Student: The target is the DUF4777 domain-containing protein from Glossina, possibly just one domain of it: MPVKVSKQIKDVVMRSLKELREPASYAVIVNHIADKTGIHPEVITMWTPRALNTFIQHGFVEKIEDKYQLAQSGRDAQASSDRS

The starting nanobody, numbered sequentially along its chain, is: QVQLVETGGGLVQTGGSLRLSCKASGRTFSEYNMGWFRQAPGKERDFVAKINWSGRTITYADSVKGRFTISRDNASNMVYLLMNNLKPEDTAVYYCAATRYVVTADGELVKKTYWGQGTQVTVSS

Folding the sequences together gives this model.
Amino acid sequence: MPVKVSKQIKDVVMRSLKELREPASYAVIVNHIADKTGIHPEVITMWTPRALNTFIQHGFVEKIEDKYQLAQSGRDAQASSDRS
Amino acid sequence: QVQLVETGGGLVQTGGSLRLSCKASGRTFSEYNMGWFRQAPGKERDFVAKINWSGRTITYADSVKGRFTISRDNASNMVYLLMNNLKPEDTAVYYCAATRYVVTADGELVKKTYWGQGTQVTVSS
């Protein structure tokens, strides 16, 4: 069953990655969201893989082996555009 | 979808103790975050304590910290509120609440809350 990934859901996942401050496995991300929000892991796993894949496709997140982390490339591009 | 029944209320003198119990019906109890709320005459329903689905995260209202203890037993589908050193201002109807998140077809998170009928706690001076 496809589950849409709303802005609200994307924001929850992105906040988790920022708060973890280090590369994290899928399980670590799910547990962090569950602990911070009170959302049960069964609900979180319905949408987290899609949100992470969306972030990877847009260059905001990198997956290296089994861990996810924020990508630096998006910030570098943002900083360059601010000089015009 | 979940039914909650509170018990253990009653009349107690200042300084006394009571333990409230909340029995949940349903086989998905372990997925619910549970809480206790109270409503004094003429006032809005106030937060007292909550405990998440895993039991690892517990929060209390400032007015009850150090006096009240929330706990849960997923094997018996029970939530408890142990109330020590009771004061007249604790007089209220106490409600058990169960919450969980669901995801809509539009991908939005919606919190669903279920309430018990309440149990009266009266603290005499």

Tutor: The structures and binding outcomes here are all in silico predictions from a model's interface score, not measurements.

Student: What does T57N do in the binder's CDR2?

Tutor: It leaves the score about level. Threonine and asparagine are both small and polar, and each only grazes the target's D35. The starting sequence remains the working design.

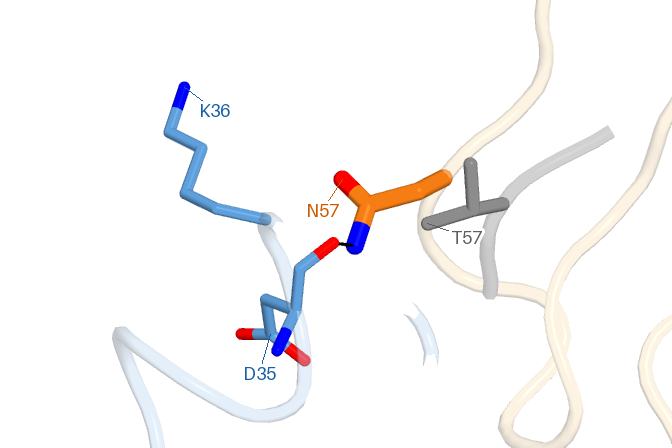
T57N near target D35 and K36, with the old side chain gray, the new one orange and target residues blue. Only one of the repeated predictions is pictured each time, with dashes for its possible hydrogen bonds; the text follows the consensus of the predictions, so the two can differ.

Student: How about N52S in CDR2 with R100F in CDR3?

Tutor: That mutant is inferior by the score. Binder N52 has no stable contact beforehand, and R100 just brushes target V43. The model cannot place the mutant confidently, so neither mutation can be singled out.

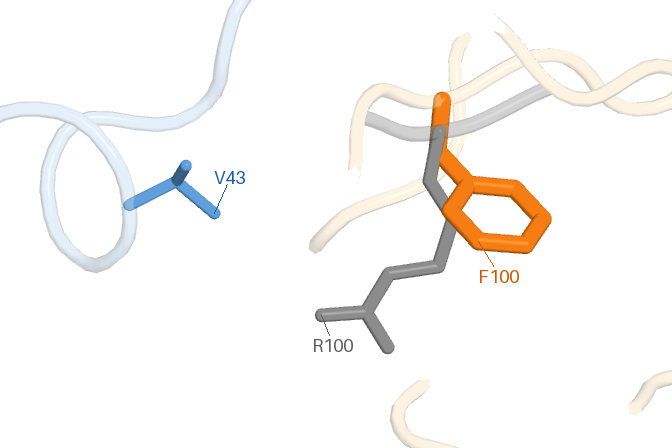
R100F beside target V43.

Student: And W53R, in CDR2?

Tutor: Also inferior, with no reliable pose. The tryptophan rests against target A34, H40 and P41, and a flexible, charged arginine is probably a poor substitute for that broad ring.

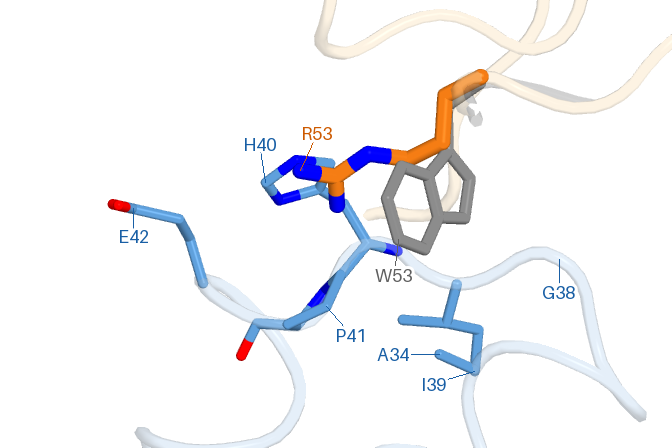
W53R laid onto the earlier design's pose, near target A34, H40 and P41.

Student: What happens with Y101W in CDR3?

Tutor: It is far superior by the score and becomes the working design. Tyrosine lies against target G38 and I39, while tryptophan keeps only I39. The gain appears nearby, where binder V103 adds contacts with target V43, M46 and W47. I infer that the larger ring helps seat CDR3 against this hydrophobic patch.

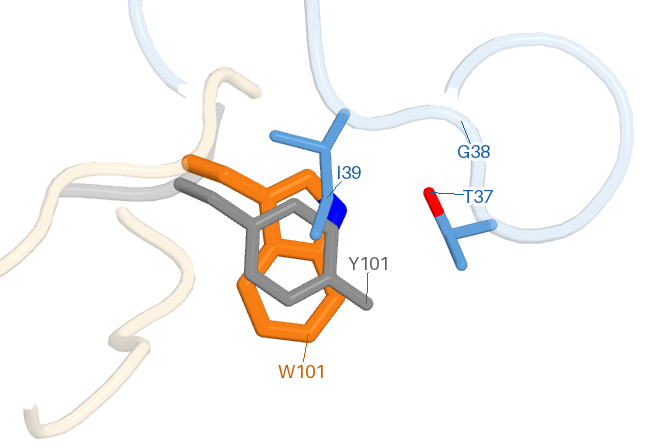
Y101W with target T37, G38 and I39.

Student: What about T104I, further along that loop?

Tutor: The score rates it far inferior, and its placement is uncertain. The threonine hardly reaches target V3, so contacts don't explain this. Its hydroxyl may help shape the loop.

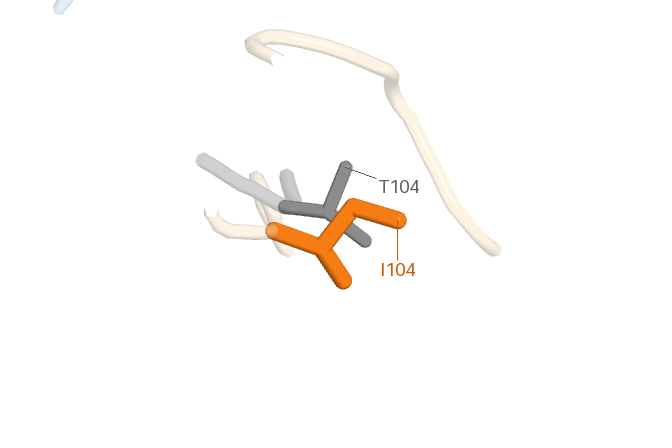
T104I, with no target residue close enough to draw.

Student: How does R56Y in CDR2 fare?

Tutor: About the same as the working design, which stays. Arginine forms a salt bridge with target D35, whereas tyrosine finds no lasting partner. That bridge appears dispensable.

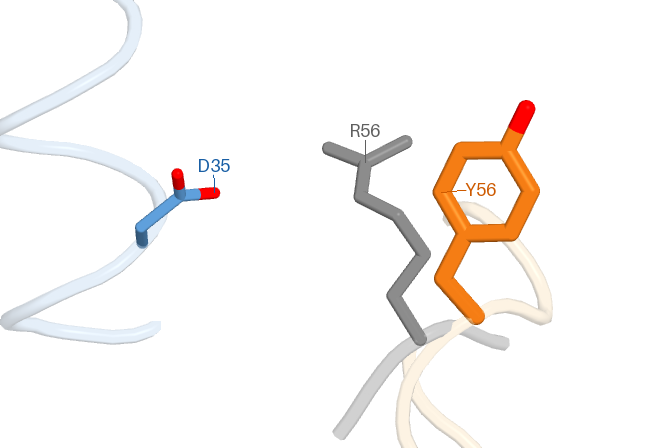
R56Y near target D35.

Student: And R56K together with D106E in CDR3?

Tutor: Again the score hardly moves, so neither is kept. Lysine retains the positive charge but not the bridge to target D35. Either acid at binder position 106 merely skims target K4 and S6.

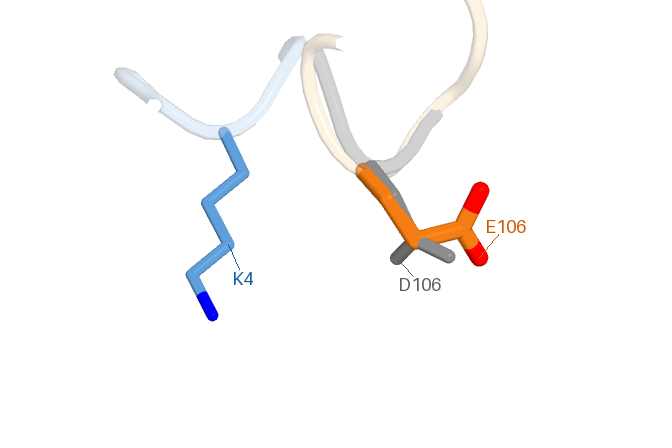
D106E beside target K4.

Student: Suppose W53L is paired with G107Y in CDR3?

Tutor: The pair is far inferior, with no trustworthy pose. In the working design, W53 covers target H40 and P41, and the backbone of G107 hydrogen-bonds to target S6. Shrinking the ring or adding bulk at the glycine could each be responsible.

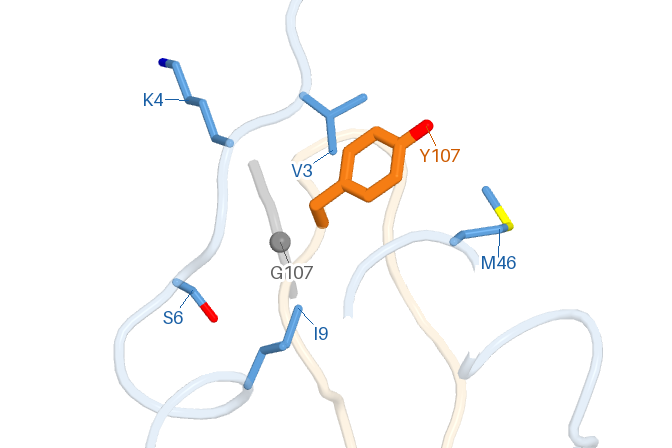
G107Y among target V3, K4, S6, I9 and M46.

Student: What do A105D and L109T do in CDR3?

Tutor: By the score they are far inferior, and the pose is unresolved. Before mutation, A105 makes a backbone-to-backbone hydrogen bond with target K4. L109 bonds to target Q8 through its backbone and nestles against Q8, I39 and W47. A shorter, polar threonine may fill that spot poorly, though the new aspartate could also be the cause.

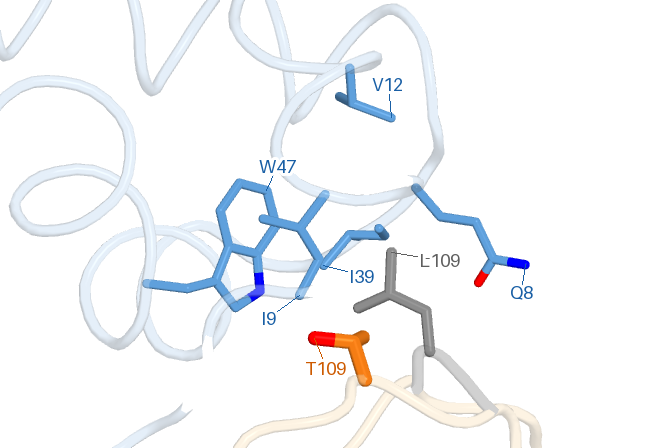
L109T near target Q8, I9, V12, I39 and W47.

Student: Then V103L alone?

Tutor: Far inferior, despite adding just one carbon. Valine fits among target V3, V43, M46 and W47, while the leucine mutant cannot be positioned with confidence. The patch seems to need a compact shape as well as hydrophobicity.

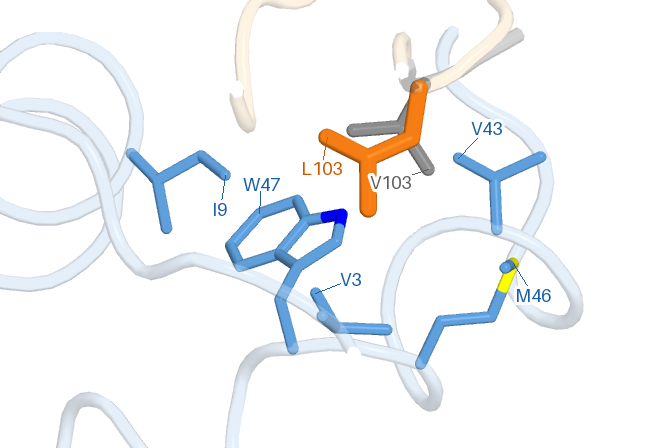
V103L among target V3, I9, V43, M46 and W47.

Student: How about N52L with D106Q?

Tutor: This mutant is superior by the score, and both mutations enter the working design. Leucine reaches target G38, where asparagine had no steady partner. Glutamine at 106 stays at the fringe of target K4 and S6, like the aspartate. Glycine leaves its backbone open to a nonpolar neighbour, so the leucine is a plausible cause, but it isn't isolated.

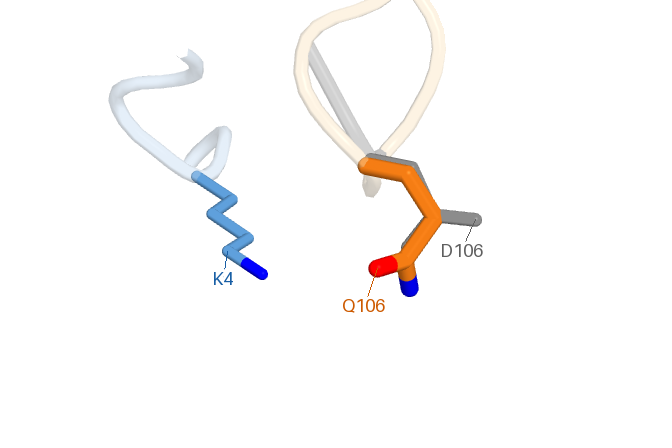
D106Q beside target K4.

Student: What if W53L comes with V103W?

Tutor: The result is far inferior, without a dependable pose. It removes the ring from target H40 and P41 and puts a large one where valine meets target V3, V43, M46 and W47. Crowding would fit the V103L result, although W53L may contribute.

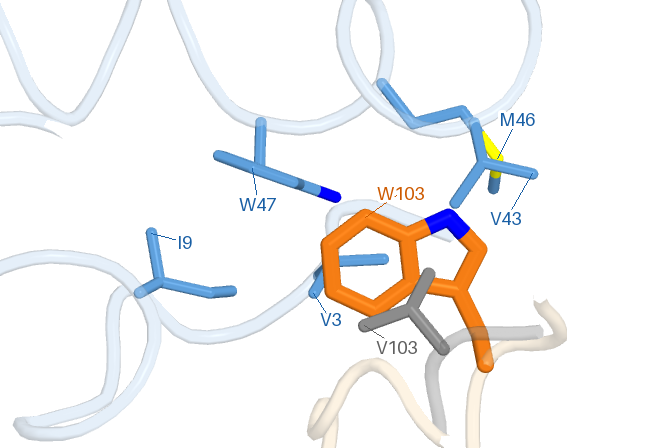
V103W laid onto the earlier design's pose, among target V3, V43, M46 and W47.

Student: What does E31Y do in CDR1?

Tutor: It roughly ties with the working design and isn't adopted. Glutamate lies against target H40. Tyrosine keeps that contact and also touches and hydrogen-bonds to target E42, yet those additions bring no clear predicted benefit.

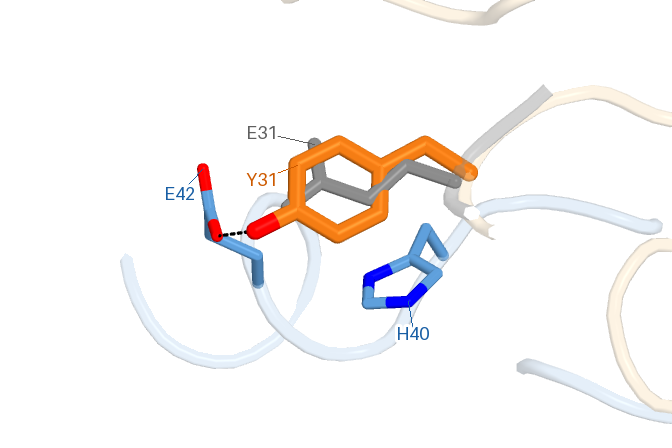
E31Y with target H40 and E42.

Student: And E108L with L109K, in CDR3?

Tutor: The score marks them far inferior, and the model settles on no pose. E108 has only a glancing contact with target Q8, but L109 sits against Q8, I39 and W47. I suspect the charge placed beside those last two hydrophobic residues, though both mutations could matter.

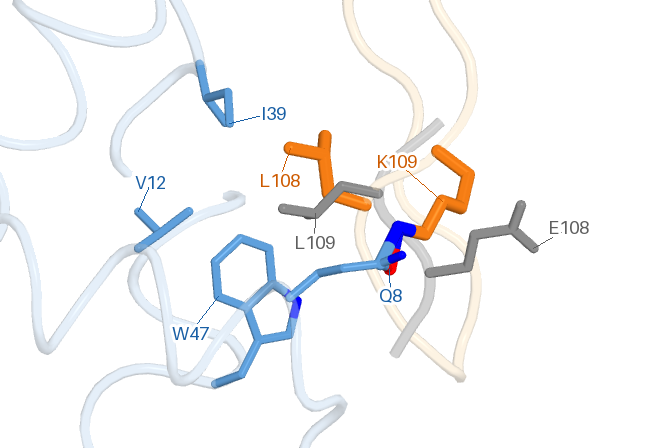
L109K and E108L near target Q8, V12, I39 and W47.

Student: What about S30Y in CDR1, W53Y and W101S together?

Tutor: That combination is far inferior. Y30 leans on target H40, which serine scarcely reached, and Y53 adds target A34 and G38 to H40 and P41. S101 still touches target I39, and L109 gains target I9. However, V103 loses target V43 and M46, and A105 loses its bond to target K4. This looks like a partial reversal of Y101W, suggesting the small serine unseats CDR3, but the three effects can't be separated.

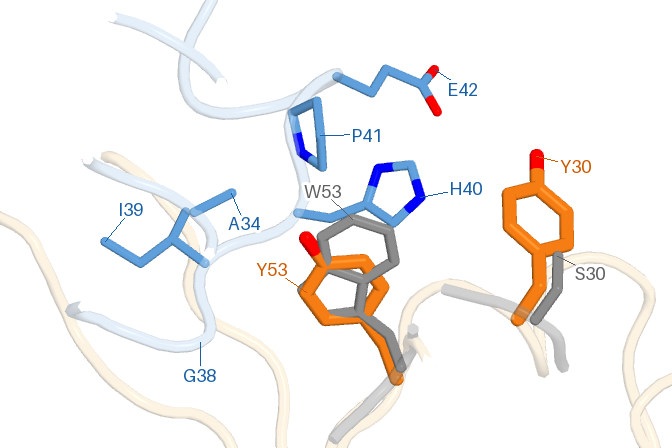
W53Y and S30Y near target A34, G38, H40 and P41.

Student: And G107Y by itself?

Tutor: Far inferior by the score. The backbone bond to target S6 survives, the tyrosine contacts target V3, V5, W47 and R50 with a hydrogen bond to R50, and L109 gains target I9. But V103 loses target V3 and V43, and A105's bond to target K4 goes. The ring apparently makes its contacts by displacing the loop.

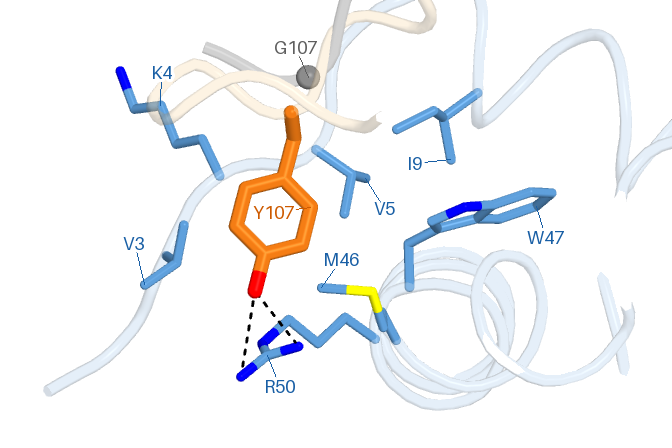
G107Y among target V3, K4, V5, W47 and R50.

Student: How does L52I compare?

Tutor: It comes out superior and is carried forward. Both isomers touch target G38, but now binder W53 does too, and T57 hydrogen-bonds to the backbone of target D35. Branching closer to the backbone may settle CDR2 more snugly.

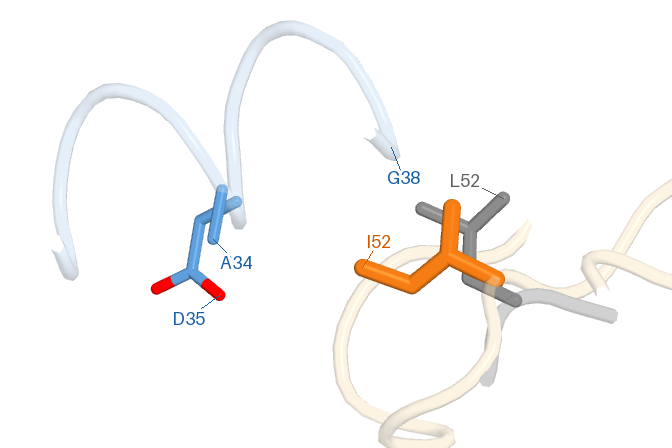
L52I with target A34, D35 and G38.

Student: What about E31K with T99D and E108N, both in CDR3?

Tutor: The score ranks this mutant superior, and all three are kept. K31 retains target H40 and forms a salt bridge with target E42, where the original glutamate offered a like charge. Position 99 has no steady contact either way, position 108 still only grazes target Q8, and W53 loses target A34. The bridge is the likeliest explanation, since uncharged Y31 made little difference, but no mutant isolates it.

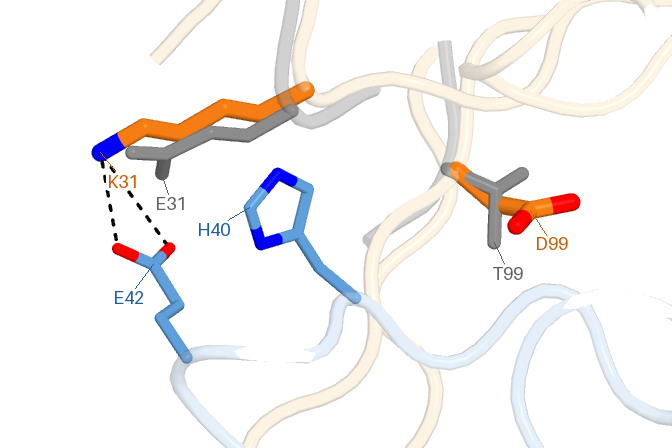
E31K and T99D, with target H40 and E42.

Student: Which design is best overall?

Tutor: That one, which is far superior to the start by the score and has a confidently predicted interface. It carries E31K, N52I, T99D, Y101W, D106Q and E108N: QVQLVETGGGLVQTGGSLRLSCKASGRTFSKYNMGWFRQAPGKERDFVAKIIWSGRTITYADSVKGRFTISRDNASNMVYLLMNNLKPEDTAVYYCAADRWVVTAQGNLVKKTYWGQGTQVTVSS

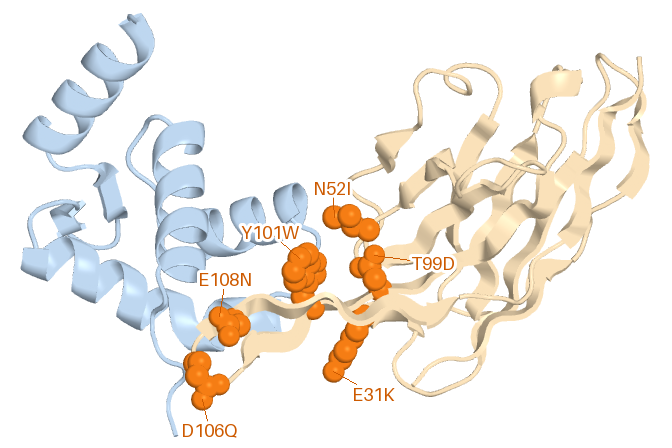
The final complex, with the target pale blue, the binder pale orange and side chains that differ from the start as orange spheres.

Student: So what does this target want from a binder?

Tutor: The predictions favor a precisely seated CDR3: tryptophan at 101 against target I39, compact valine at 103 against V3, V43, M46 and W47, and leucine at 109 against Q8, I39 and W47. They also favor keeping T104 and G107, along with the backbone bonds from binder 105, 107 and 109 to target K4, S6 and Q8.

Around the target's G38, H40 and P41, they favor isoleucine at 52 and tryptophan at 53, with binder N33 bonding to the G38 backbone. Positive charge seems to suit target E42, which pairs with binder K31 and R100 in the final model. Binder positions 56, 57 and 106 look more tolerant.

They disfavor extra bulk at 103 or 107, isoleucine at 104, arginine at 53 and, less certainly, small residues at 101 or polar ones at 109. New contacts that unseat CDR3 are predicted to cost more than they gain.